# A minibinder against the bacterial toxin HigB-1

The starting design is an 87-residue minibinder of four helices, and its target is the bacterial toxin HigB-1. The structures and binding outcomes described here all come from prediction, not measurement.

Target sequence: MLWVSIVSANCPLDVLRILLLPYLLMILNYADKKTEKFAKGQFVKAFQGFEDQAEKRLAILNAATSLNDLRSLPSNRLESLRGDRAGQYSIRINQQYRICFKWPEDQQGASDVEIVDYH

Starting design: SEEKEERRKRIEELRKENEELKKEIVEFMREEGASEKEIEKFKEVADKVFEYHIKRDNLISVRFIFRLVLALSSEDMGEFIKEELEQ

Structure prediction before any mutation:
Amino acid sequence: MLWVSIVSANCPLDVLRILLLPYLLMILNYADKKTEKFAKGQFVKAFQGFEDQAEKRLAILNAATSLNDLRSLPSNRLESLRGDRAGQYSIRINQQYRICFKWPEDQQGASDVEIVDYH
Amino acid sequence: SEEKEERRKRIEELRKENEELKKEIVEFMREEGASEKEIEKFKEVADKVFEYHIKRDNLISVRFIFRLVLALSSEDMGEFIKEELEQ
């Protein structure tokens, strides 16, 4: 479990990993293999150079209980997307990369999560 | 003013929710065998984060804050507080 392992590496409270497990499944699924591998703690060459920023933003996305949680953090720069990504949202990792995702109305978590190069 | 009164009431609600959820998490930690040192560290971090939280212009849910406290490293949590609390 990547998110449980991340908490373990930087958190002294092993018991909290068990508490986090049901809540860390807030990300329902990923839209591509690279993002999924990265979220599981695997090295992804395409994301080299901004791993810490991406991990932090993924953790914030995973912790959110609603879009309002995400909207309330200005650094997220939450956007509702259009065109080919209509029905999706994005939050900012850095000047070049964002996380795109859906938020199903009947769910308490993001789906189709993907790290995207945003020119 | 009405804005100050509404904010004060919201903070009172958040404080009550924070104490209730903190107690629930501590009870769970004890049931799972957490040491008293681990519990005191959790309470210390949670209290510090709450105090920073109530200084924000945009108050967010206590449950979201606890998930962040549990998910982020102390360094990342510190950066989060600085970035999101900067006026």

The binder's third helix lies against a largely nonpolar patch of the target, where binder F64, R67 and L68 meet at target A63. From the fourth helix, binder F80 and E84 rest on target L73, while E83 forms a salt bridge with target K56. Binder R56 and S61 hydrogen-bond to target S72 and D69, respectively, and the first helix leans on target I18 and L19.

Each candidate is built from and compared with the parent, the best design up to that point.

## Candidate 1: A to E at position 71

Binder A71, in the third helix, only grazes target V7. One would expect the variant to bind more weakly than the parent, which is kept. No reliable bound arrangement emerges. Glutamate adds both bulk and charge, and either could be unwelcome here.

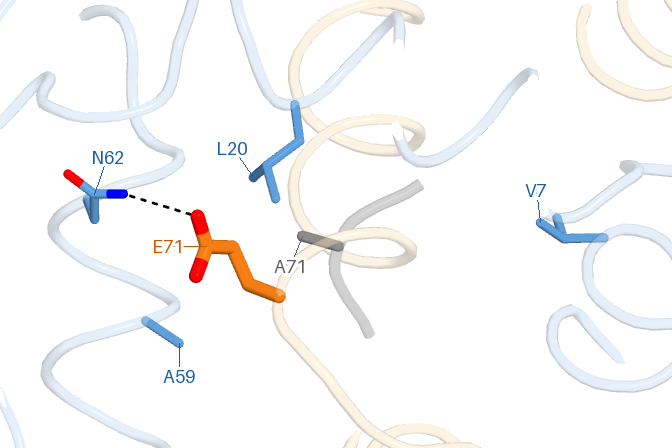
A to E at binder position 71 near target V7, L20, A59 and N62, with the old side chain gray, the new one orange and target residues blue. Throughout, dashed lines are the polar contacts of just the one model drawn; a bond that most other predictions lack is treated as absent in the text.

## Candidate 2: R to I at position 56

Binder R56, in the second helix, hydrogen-bonds to the backbone of target S72. Predicted binding deteriorates, and the change is dropped. The binder's placement becomes uncertain, perhaps because isoleucine's side chain cannot donate that hydrogen bond.

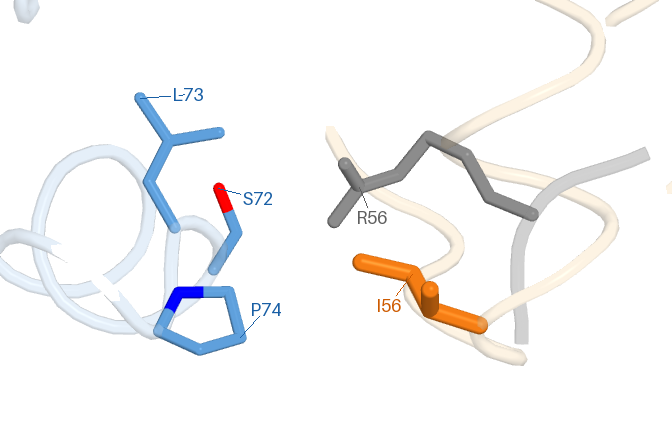
R to I at binder position 56, with target S72, L73 and P74.

## Candidate 3: R to V at position 67

Binder R67, in the third helix, lies against target Y23, M26 and A63. Set beside the parent, the variant is modelled as binding more weakly and is discarded. It finds no dependable position on the target. Arginine's long stem can serve as a packing surface, and valine probably lacks the reach to replace it.

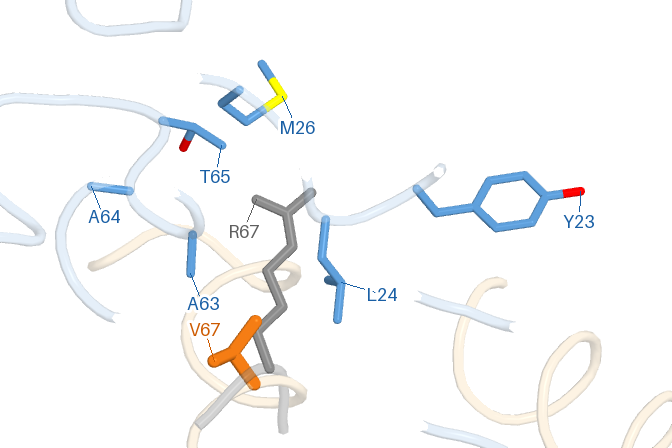
R to V at binder position 67, with target Y23, M26 and A63.

## Candidate 4: E to M at position 32 and R to L at position 67

Binder E32, in the first helix, has no lasting target contact, while R67 rests on target Y23, M26 and A63. The pair likely makes a looser binder in the model, so the parent stands. The complex cannot be placed with confidence. The two effects are inseparable, though the result fits a need for length or a polar tip at position 67.

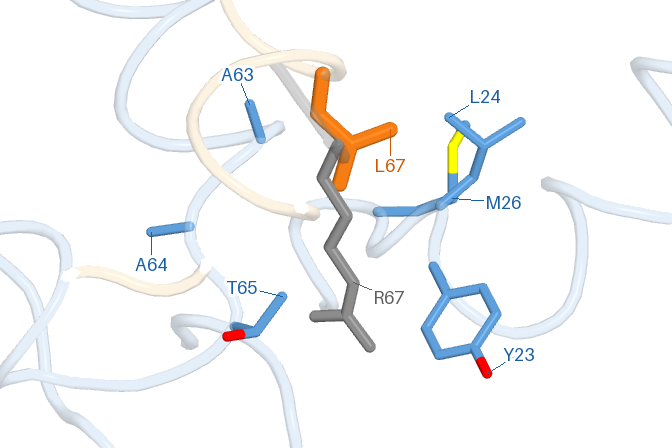
R to L at binder position 67, with target Y23, M26 and A63.

## Candidate 5: F to M at position 64 and L to F at position 72

Binder F64 covers target I60, A63, A64, D69 and L73. Binder L72, in the loop after the third helix, just brushes target A59. One would expect this variant to bind more tightly, and it becomes the parent.

M64 keeps all the old partners except L73, and F72 settles against A59. The binder shifts: its F28 trades target I18 for L20, its E32 reaches target L19, and its N58 meets target S72. Flexible methionine may ease the fit while the new ring covers the small alanine, but neither change can be credited alone.

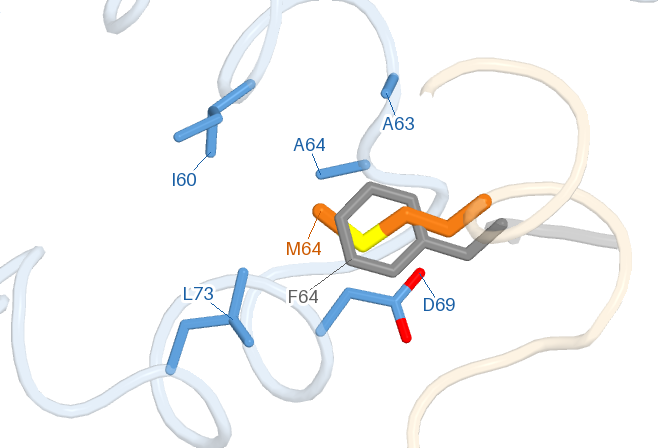
F to M at binder position 64, with target I60, A63, A64, D69 and L73.

## Candidate 6: A to E at position 71

In the current parent, binder A71 makes no persistent target contact. With glutamate there, computed binding deteriorates sharply, and the change is not kept. Again no trustworthy complex forms, which suggests that the difficulty is not peculiar to the starting design.

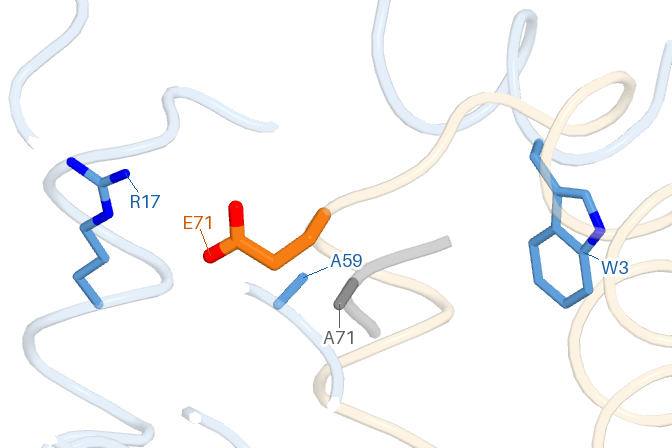
A to E at binder position 71, with target W3, R17 and A59.

## Candidate 7: A to I at position 71

The same alanine, without a regular target partner, now gives way to a branched hydrocarbon. Against the parent, the variant is predicted to bind far more weakly and is set aside. Its position on the target is unresolved. Since charged and nonpolar replacements both fare poorly, limited room is the simplest inference.

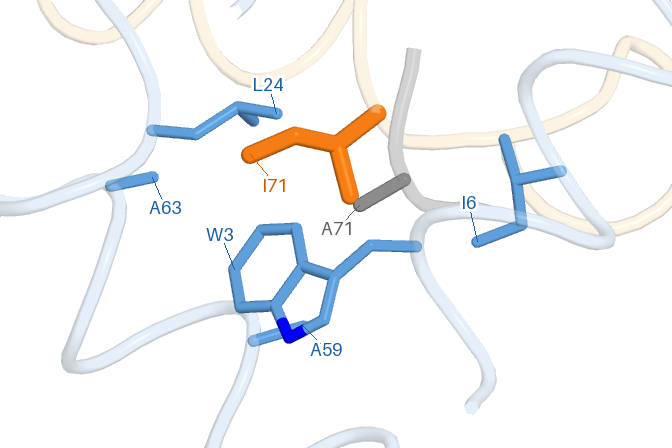
A to I at binder position 71, with target W3, I6, L24, A59 and A63.

## Candidate 8: E to L at position 38 and S to V at position 73

Neither binder E38, in the second helix, nor binder S73, in a loop, touches the target consistently. These changes likely make a much looser binder in the model, and the parent remains. No convincing arrangement is found. Both remove polar groups, but the contacts do not explain the loss or show which is responsible.

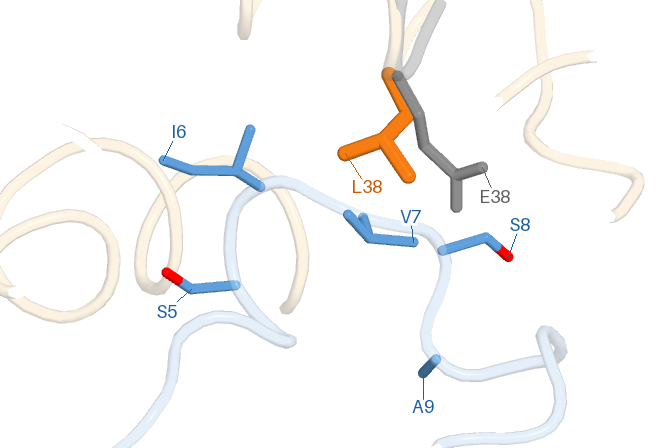
E to L at binder position 38, with the variant laid onto the parent's pose beside target S5, I6, V7, S8 and A9.

## Candidate 9: H to F at position 53

Binder H53, in the second helix, has no stable contact with the target. One would expect the variant to bind much more tightly, and it takes over as parent. F53 lightly touches target L73, while the contacts of binder E32 with target L19 and binder N58 with target S72 lapse. A nonpolar ring plausibly suits leucine better than histidine does, although so light a touch hardly explains so large a gain.

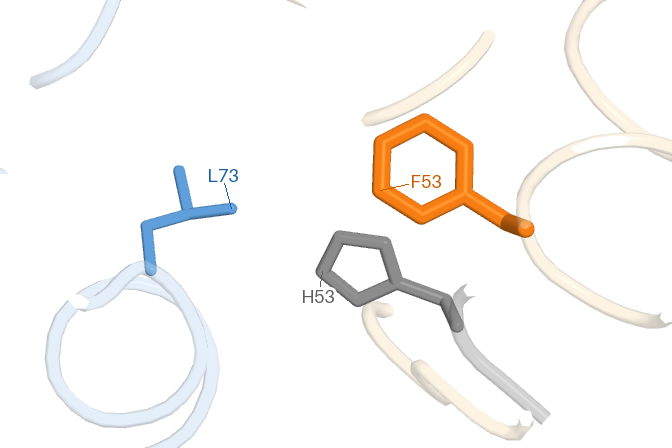
H to F at binder position 53, with target L73.

## Candidate 10: L to K at position 14

Binder L14 sits in the first helix, without a regular target partner. Predicted binding improves greatly, and this variant is the new parent.

K14 makes no lasting contact either, but the binder moves. Its F53 now packs against target L73 and its Q87 against target P74, while its E79 nears the like-charged target D52. Binder I60 leaves target L73, and binder E84 loses a salt bridge to target R57. The benefit is presumably indirect, and these mixed exchanges do not establish its cause.

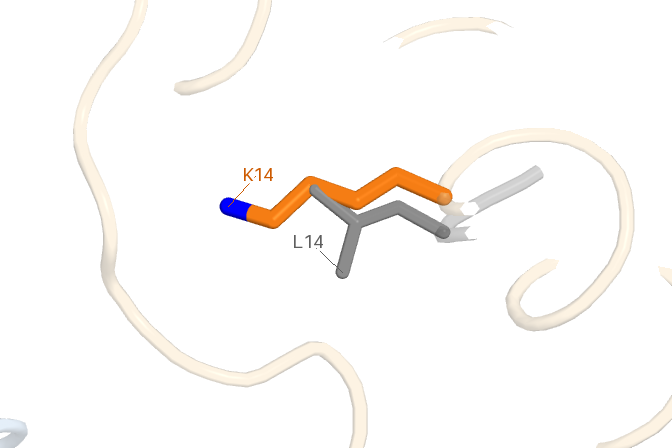
L to K at binder position 14, with no target residue close enough to be drawn.

## Candidate 11: L to F at position 59

Binder L59, in the loop before the third helix, skims target S72. Relative to the parent, the variant is computed to bind more weakly and is not retained. F59 holds no steady contact, and the binder shifts to bring its I60 against target D69 and L73. The loop may accommodate leucine's shape better than a ring.

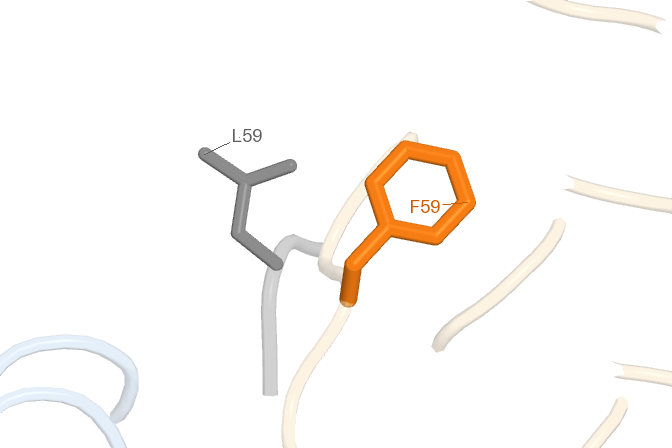
L to F at binder position 59, with no target residue near enough to be shown.

## Candidate 12: L to I at position 59 and R to K at position 67

Binder L59 lightly touches target S72. Binder R67 lies on target M26 and A63 and hydrogen-bonds to the A63 backbone. Together the changes likely loosen modelled binding, so neither is carried forward.

I59 packs against S72, but K67 keeps only the packing on A63. As the binder shifts, its Q87 leaves target P74 and S75. Positive charge alone may not replace arginine's broad, hydrogen-bonding tip, though I59 could share the blame.

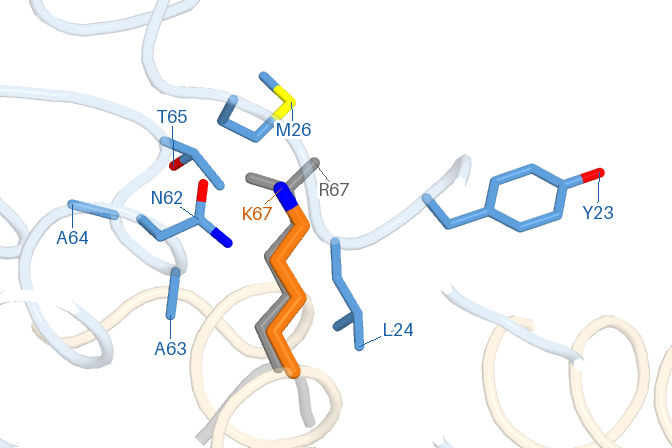
R to K at binder position 67, with target Y23, M26 and A63.

## Candidate 13: F to E at position 80

Binder F80, in the fourth helix, rests on target I60 and L73. One would expect far weaker binding from the variant, and the parent is kept. E80 finds no steady partner. The binder shifts, gaining a backbone hydrogen bond from its I60 to target S72 but losing the salt bridge from its D76 to target K56. A carboxylate is probably a poor match for two hydrocarbon side chains.

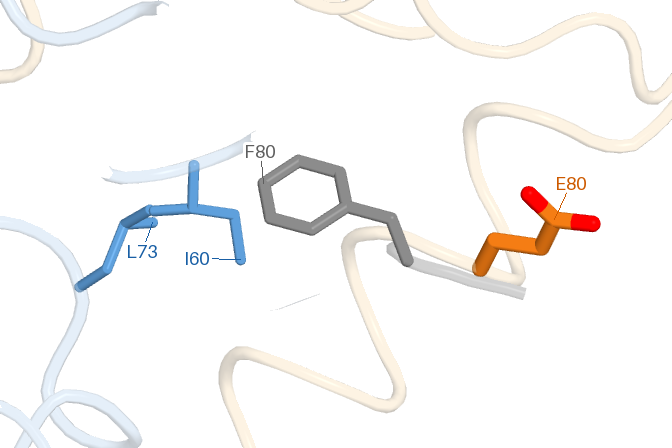
F to E at binder position 80, with target I60 and L73.

## Candidate 14: L to F at position 68 and S to L at position 74

Binder L68 sits against target I60 and A63, whereas binder S74, in the fourth helix, has no persistent target contact. Computed binding deteriorates markedly, and both changes are dropped. No reliable complex is obtained. A ring might crowd the central patch, or losing serine might unsettle the start of the helix; the pairing leaves this open.

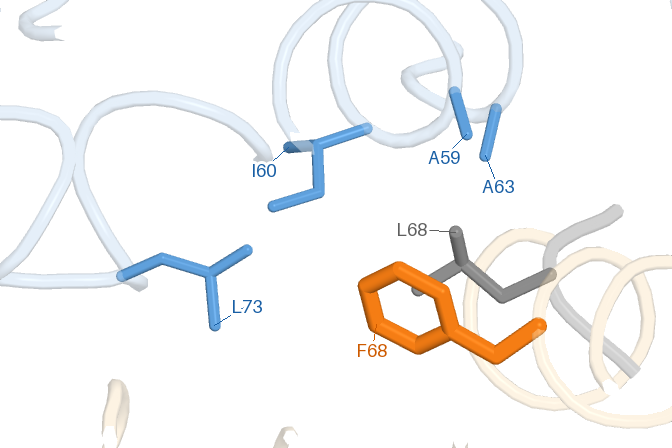
L to F at binder position 68, with target A59, I60, A63 and L73.

## Candidate 15: R to I at position 63

Binder R63, in the third helix, lies against target T65. Compared with the parent, the variant is predicted to bind much more weakly and is discarded. I63 still touches T65, but the binder moves: its L70 meets target W3, and its Q87 loses a hydrogen bond to target R77. A long, polar side chain may better suit this threonine-bearing loop, though the local contact alone does not explain the drop.

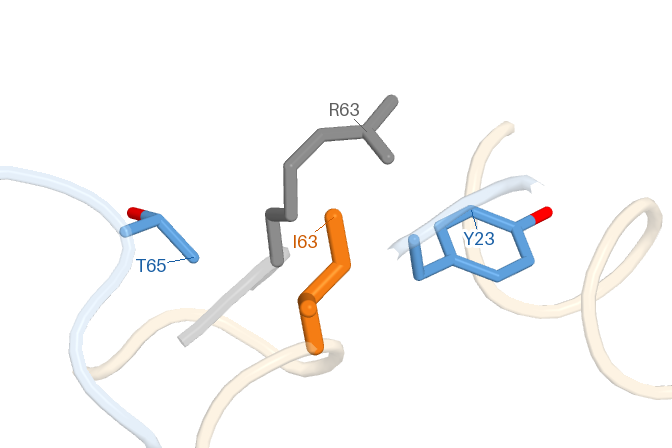
R to I at binder position 63, with target Y23 and T65.

## Candidate 16: E to L at position 32 and F to Y at position 72

Binder E32 has no steady target partner, and binder F72 covers target A59 and I60. The pair likely makes a far looser binder in the model, so the parent stays.

L32 gains packing on target L16 and L19, but Y72 only grazes target K56 and A59. In the shifted complex, K56 loses its salt bridge to binder D76 and forms others with binder E83 and E84. Tyrosine's hydroxyl may fit the nonpolar patch poorly, although L32 could also pull the binder out of register.

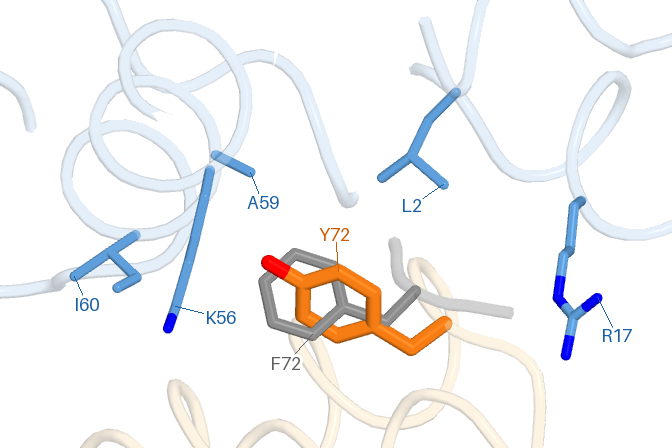
F to Y at binder position 72, with target K56, A59 and I60.

## The resulting design

The best design is candidate 10, which carries L to K at position 14, H to F at position 53, F to M at position 64 and L to F at position 72. Its interface is modelled with confidence, and it is predicted to bind far more tightly than the starting design.

Final design: SEEKEERRKRIEEKRKENEELKKEIVEFMREEGASEKEIEKFKEVADKVFEYFIKRDNLISVRMIFRLVLAFSSEDMGEFIKEELEQ

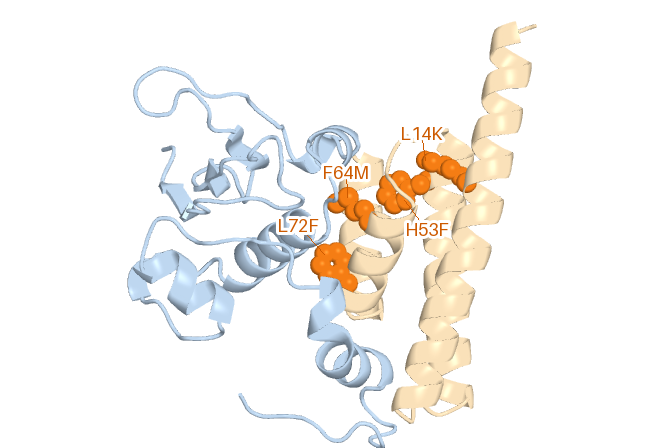
The whole final complex, with the target pale blue, the binder pale orange and side chains that differ from the start as orange spheres.

## What the target asks of a binder

The predictions favor nonpolar cover for target A59, I60, A63 and L73, supplied by binder F53, M64, L68, F72 and F80. Single changes support phenylalanine at positions 53 and 80, whereas the evidence for positions 64, 68 and 72 comes from paired changes.

Around this core, they favor arginine at binder positions 63 and 67, against target T65, M26 and A63, and at position 56, judging from the starting design. In the final model, binder N58 and S61 hydrogen-bond to target S72 and D69, respectively. Acidic binder D76 and E79 pair with target K56, despite the nearby target D52, and binder E83 pairs with target R57. Lysine is preferred to leucine at binder position 14, without steady contact.

The predictions argue against enlarging binder A71, putting a ring at position 59 or an acid at position 80, or swapping those arginines for shorter hydrocarbons. Added hydrophobicity brings no general reward: the nonpolar changes that are carried forward all meet the patch running from target A59 to L73.